User: Which surface of the target does this nanobody cover? The target is PTS sugar transporter subunit IIB from Bacillota.

Target sequence: MKILLVCAGGMSTSILMNKMKKYWASIEVPLDVEAVGLAEYNEHYQDFDVILIGPQVSYRQSMIEKETGKPCAAINSTDYALGNCDRIYEQVKTLYEEMENA

Starting binder: EVQLVESGGGLVQPGRSLTLSCAASGFIFRVAYVGWYRQAPGKQRELVAAIGLVSIMYADSVKGRFTISRDNAKNSIYLQMNSLRPEDTALYYCAAFEVREGKLYWGQGTQVTVSS

Predicted starting complex, target first:
Amino acid sequence: MKILLVCAGGMSTSILMNKMKKYWASIEVPLDVEAVGLAEYNEHYQDFDVILIGPQVSYRQSMIEKETGKPCAAINSTDYALGNCDRIYEQVKTLYEEMENA
Amino acid sequence: EVQLVESGGGLVQPGRSLTLSCAASGFIFRVAYVGWYRQAPGKQRELVAAIGLVSIMYADSVKGRFTISRDNAKNSIYLQMNSLRPEDTALYYCAAFEVREGKLYWGQGTQVTVSS
């Protein structure tokens, strides 16, 4: 699974991505996750299955969805800060449920 | 009623090629995360290759030699294995992760043996 994280960056982003890799590995699903900013996502989204959006840039979700045509979900600030990967995984699961029903 | 049925395994000489196939049924294939894993005797099962909606991933040991593909119209996954080496000898499993159900499904495996 290849996930693009659109975010403001920083130490919290790196910690979250490492926790996500461990969580996906625990369910035997390979994960490649990359983080980009608002200036870069338009050049790097095509090879990704899903876009996740950090809380600091969540106001851009509708525009990102429209520009990329990708499944997108915004991570709330608590789950982002704490690295609640079980809850973040449930957001990804919801995106796939929507695609199955489309 | 999920079924994954592998085929195409066999005994081959080093440097030769094989194509593995997996026929899938019982789930919505087009959105599933699917792949090939392998397990050599006495070793842990390891990822070989996986393919998502558009993304493709390979184990470092097979990059440039193996190619994964999917055909959503045929509900099928393929693994083209070129330049086979003795260390590629393993039981190869087709796998599907149904994201909605949170379930990982496995085939029964097809044996690939690379030996002189």

Expert: It covers the target's C-terminal helix, the start of its first strand, and the loops around P30 and D49. The structures and outcomes here are all computed, not measured in an assay. Numbering is sequential along each chain and follows no antibody scheme.

User: The first round is G102→I in the binder's CDR3, where glycine only grazes target Y89. Does it improve on the starting design?

Expert: No, predicted binding is on a par. Isoleucine rests against target I27 and Y89, but binder Y37 and L104 lose contact with target E28, so gains and losses may cancel. Glycine stays.

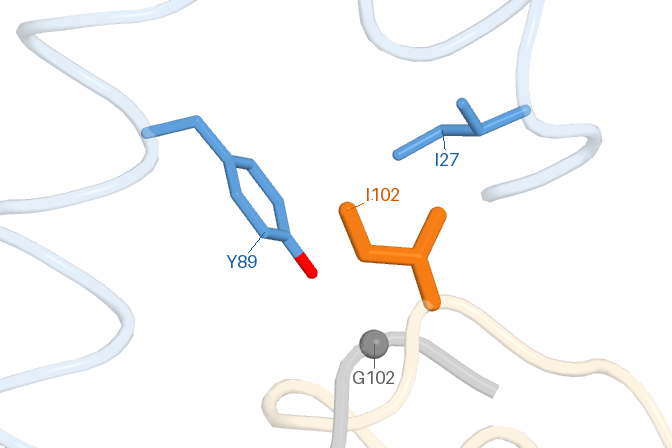
G102→I near target I27 and Y89, with the old side chain gray, the new one orange and target residues blue. The close-ups each come from a single predicted structure, whose polar contacts are dashed; the text follows the consensus of the predictions, so the two can differ.

User: Binder V54 in CDR2 touches target D47 and F48, and its backbone hydrogen-bonds to D49. Does V54→G do anything to binding?

Expert: Not really, it is predicted to be neutral, and valine stays. Glycine gives up the packing but keeps the backbone bond, suggesting that this side chain contributes little.

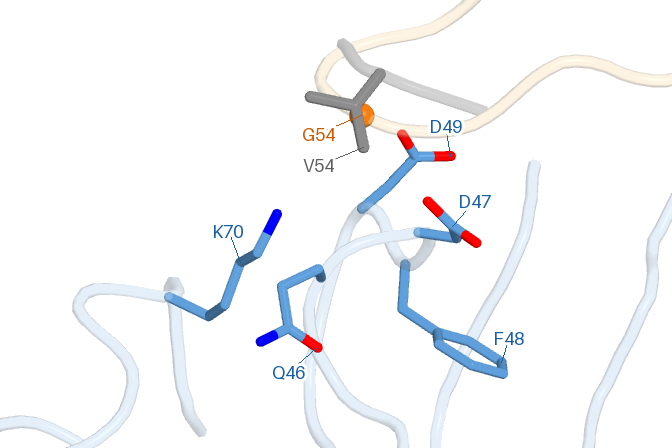
V54→G beside target D47, F48 and D49.

User: Binder F97 in CDR3 lies against target I27, V29 and Y89. Does F97→M enhance binding?

Expert: No, modelled binding is essentially unaltered. Methionine keeps target Y89 and trades I27 and V29 for M1 and Y96. One set of hydrophobic contacts apparently replaces another, and phenylalanine is retained.

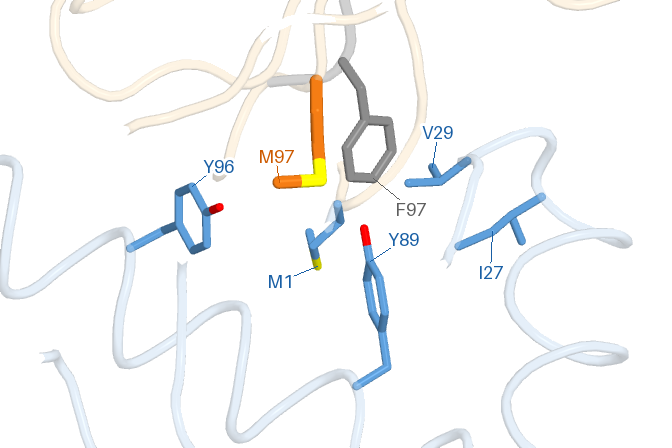
F97→M among target M1, I27, V29, Y89 and Y96.

User: Binder V99 in CDR3 meets target K93 and Y96. Does V99→I undermine what the best design so far does well?

Expert: No, it keeps pace in the prediction. Isoleucine touches the same two residues, so its extra carbon seems to add nothing. Valine stays.

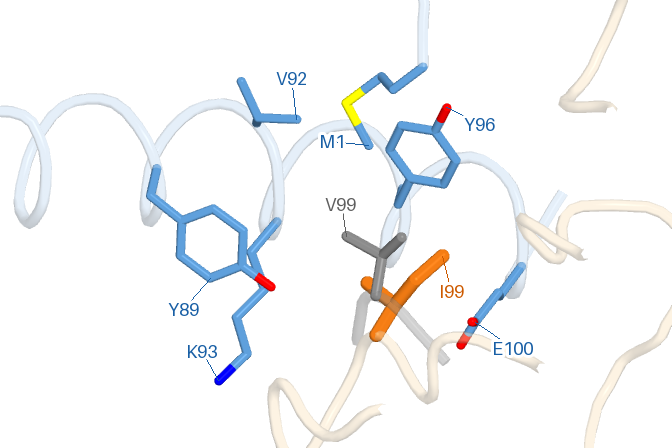
V99→I beside target K93 and Y96.

User: Binder L53 in CDR2 packs against target D49 and M99, with a backbone hydrogen bond to D49. Claim: L53→E makes a better binder. Agree or disagree?

Expert: Disagree; it is predicted to bind far worse, so leucine stays. The complex is too uncertain to read contacts from. Plausibly, glutamate is repelled by target D49 and is a poor partner for hydrophobic M99.

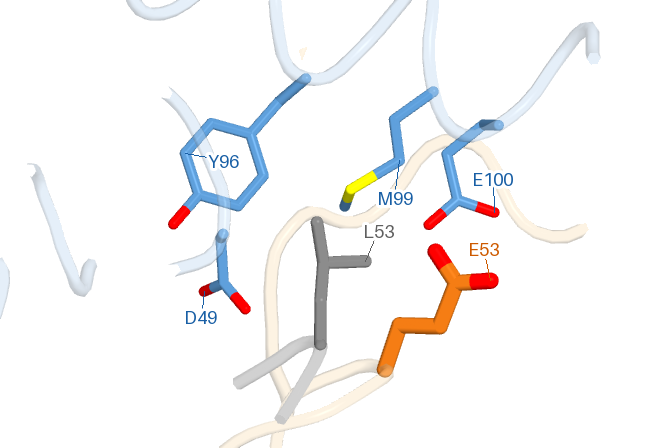
L53→E near target D49, Y96 and M99.

User: Binder S55 in CDR2 touches target K2 and hydrogen-bonds to D49 through both backbone and side chain. What's the verdict on S55→N?

Expert: Unfavourable, with weaker predicted binding and no reliable placement of the binder. Serine's short hydroxyl side chain may fit target D49 in a way that a longer amide cannot. Serine is kept.

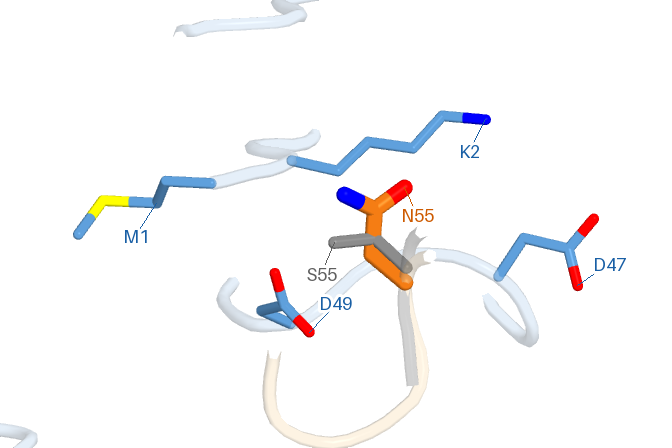
S55→N near target K2, D47 and D49.

User: Binder V31 in CDR1 rests on target E100. Does V31→N improve on the best design so far?

Expert: No, predicted binding declines sharply, and valine stays. No trustworthy arrangement emerges to explain why, though a polar amide may be costly to shield from water against this helix.

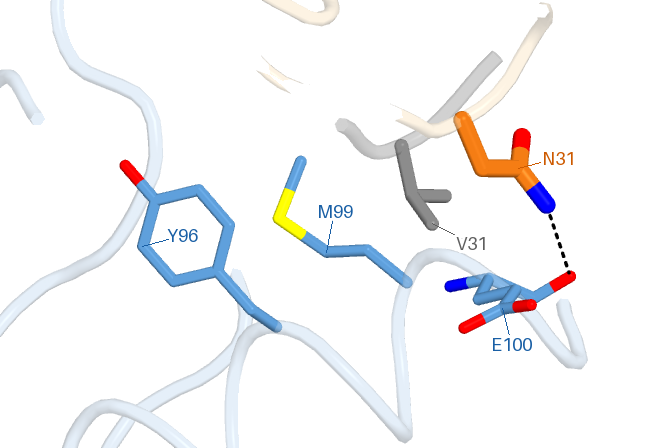
V31→N beside target Y96, M99 and E100.

User: Binder Y33 in CDR1 contacts target M1, V29 and P30 and hydrogen-bonds to the M1 backbone. Does Y33→W affect binding at all?

Expert: Yes, it greatly strengthens predicted binding and is carried forward. Tryptophan lies against target M1 and V29 without the hydrogen bond, and binder M57 and F97 now reach M1 too. The larger ring probably consolidates a hydrophobic cluster, outweighing lost contacts with target M99 and I27.

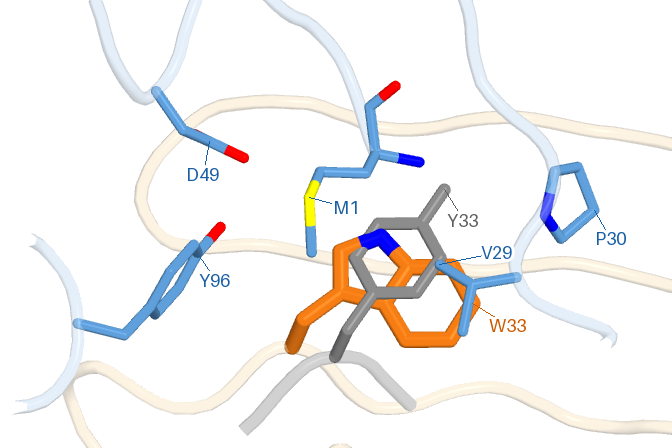
Y33→W beside target M1, V29 and P30.

User: With W33 in place, binder S55 still touches target K2 and bonds to D49. Does S55→K enhance binding?

Expert: No, it greatly reduces expected binding, and no dependable pose results. Although target D47 and D49 are acidic, lysine sacrifices the hydroxyl and may be crowded or repelled by target K2. Serine stays.

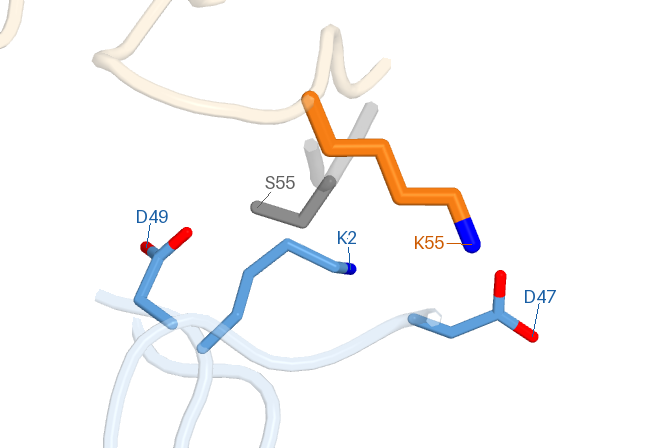
S55→K near target K2, D47 and D49.

User: Binder I28 in CDR1 leans on target E100. Does I28→L undermine the best design so far?

Expert: Yes, severely in the prediction, so isoleucine stays. Leucine still touches target E100, while binder W33 loses target V29 and binder F97 loses target M1. Different branching might shift CDR1, but the contacts do not readily explain so large a drop.

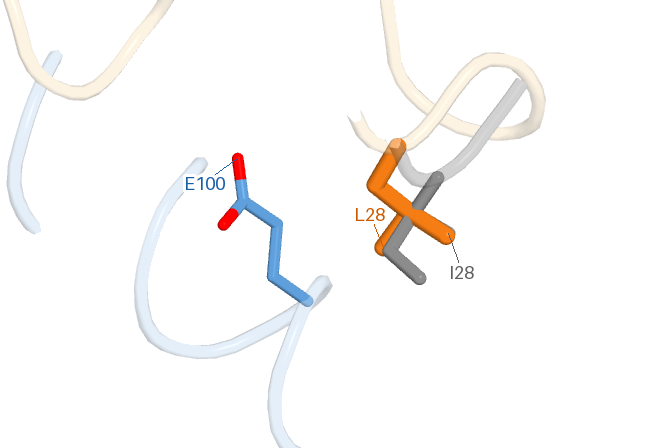
I28→L beside target E100.

User: S55→H puts a ring where the binder's serine meets target K2 and D49. Claim: this variant binds better. Agree or disagree?

Expert: Disagree; it is modelled to bind worse and is set aside. Histidine keeps the K2 contact and the backbone bond, but its side chain bonds to target D47 instead of D49. Binder M57 and F97 also lose target M1. As with asparagine and lysine, a larger residue seems unable to reproduce serine's fit.

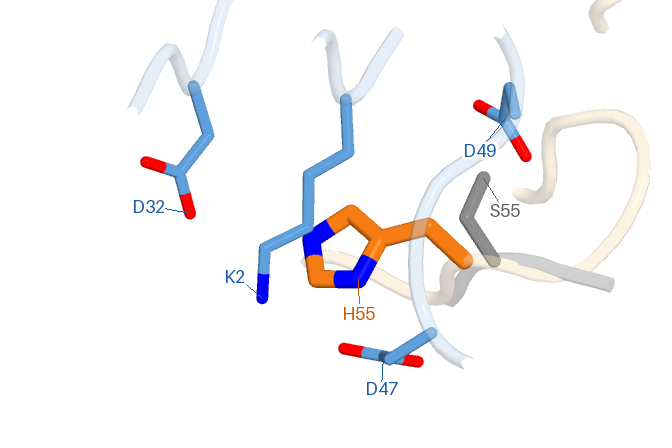
S55→H near target K2, D32, D47 and D49.

User: In the best design so far, the backbone of binder G102 hydrogen-bonds to target Y89. What's the verdict on G102→K?

Expert: Favourable: predicted binding improves greatly, and K102 is carried forward with W33. Lysine lies along target Y23, I27 and Y89 and hydrogen-bonds to Y23, while binder R30 gains bonds to the backbone of target M99 and A102. A long nonpolar stem with a polar tip probably suits this patch, offering a bond that isoleucine's side chain cannot.

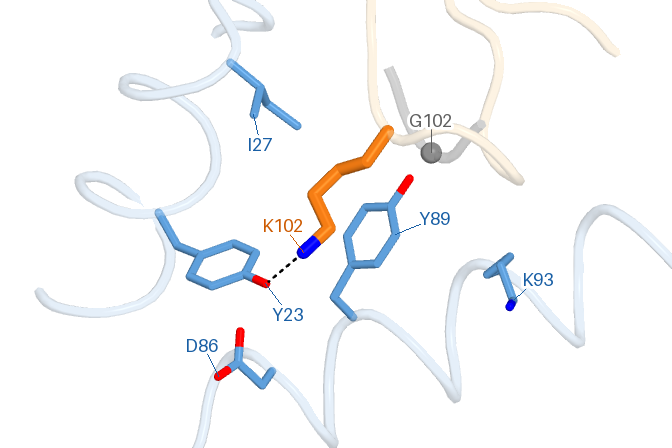
G102→K among target Y23, I27, D86 and Y89.

User: Binder V54 now touches target D47 and keeps its backbone bond to D49. Does the substitution V54→A improve binding?

Expert: No, computed binding is on a par, and valine stays. Alanine preserves both contacts. Together with the glycine result, this suggests that the backbone does the work here.

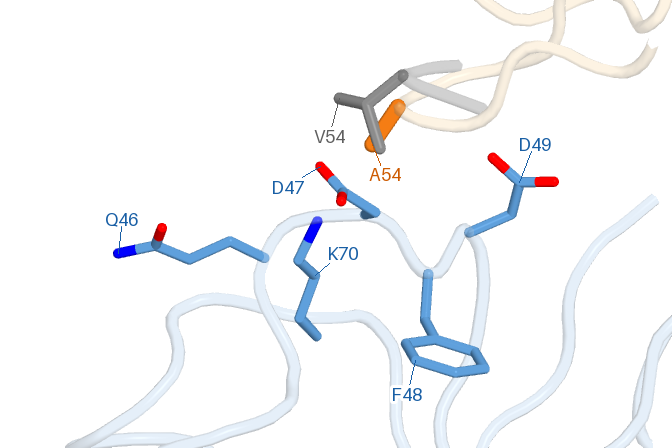
V54→A beside target D47, F48 and D49.

User: Binder K102 contacts target Y23, I27 and Y89. Does K102→P do anything to binding?

Expert: Yes, it greatly weakens predicted binding, so lysine stays. Proline only brushes target Y89 and K93, and binder R30 loses its bonds to the target's C-terminal backbone. Proline lacks lysine's reach and polar tip, and its rigid ring may also distort CDR3.

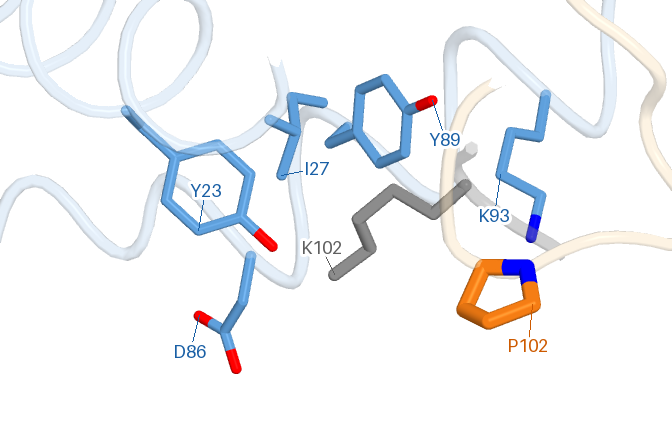
K102→P near target Y23, I27, Y89 and K93.

User: Binder E98 in CDR3 makes only marginal contact with target Y89. Does E98→I enhance binding?

Expert: Yes, it enhances predicted binding and joins W33 and K102. Isoleucine itself hardly reaches target E100, but other contacts shift: binder V99 trades target K93 for V92, and binder R100 packs against target E100 while losing a salt bridge to E97. Removing a negative charge near this acidic stretch may help, though the contacts leave the cause unsettled.

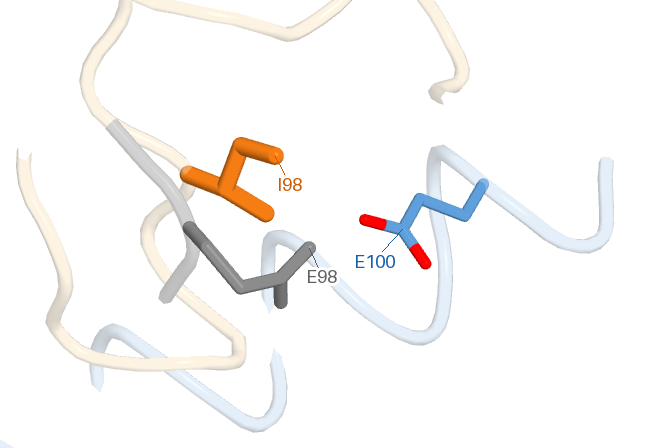
E98→I near target E100.

User: Binder V99 now packs against target V92 and Y96, with a backbone hydrogen bond to Y89. Does V99→L undermine the best design so far?

Expert: Yes, predicted binding is weaker, and valine stays. Leucine keeps those contacts and adds packing with target M1 and Y89, while binder R100 stops packing against target E100. Since isoleucine is tolerated in an earlier round, branching close to the backbone may matter more than added contact.

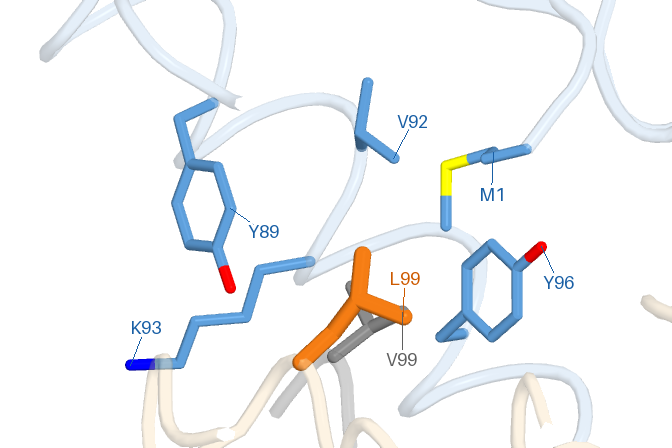
V99→L among target M1, Y89, V92 and Y96.

User: Which design is best overall, and what does this target want from a binder?

Expert: The best carries Y33→W, E98→I and G102→K. It is predicted to bind far better than the start, with a confidently modelled interface.

Final binder: EVQLVESGGGLVQPGRSLTLSCAASGFIFRVAWVGWYRQAPGKQRELVAAIGLVSIMYADSVKGRFTISRDNAKNSIYLQMNSLRPEDTALYYCAAFIVREKKLYWGQGTQVTVSS

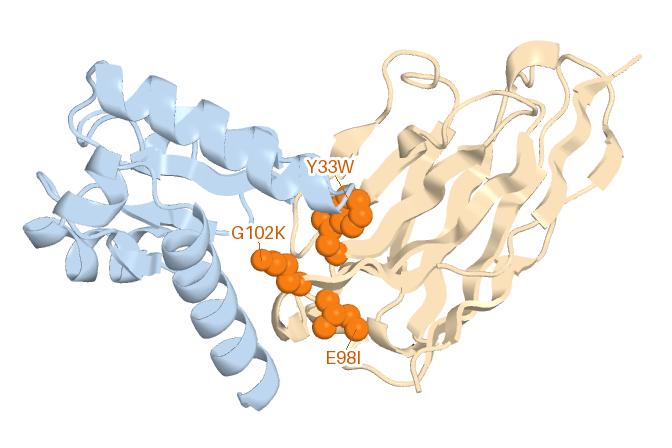
The whole final complex, with the target pale blue, the binder pale orange and side chains that differ from the start as orange spheres.

The predictions favour a hydrophobic centre over target M1, V29 and P30, with tryptophan at binder position 33 and phenylalanine or methionine at 97. Around target D49, they favour backbone hydrogen bonds from CDR2, nonpolar leucine at 53 and small, hydroxyl-bearing serine at 54's other side, position 55. The side chain at 54 itself can shrink without an evident cost.

Along the target's C-terminal helix, they favour nonpolar residues that branch close to the backbone, as in binder I28, V31 and V99, and isoleucine over glutamate at 98. At binder position 102, they favour lysine's long reach to target Y23 and Y89.

They argue against glutamate at binder position 53, asparagine at 31, larger residues at 55 and proline at 102. Even leucine, a seemingly mild substitution at 28 or 99, is predicted to weaken binding.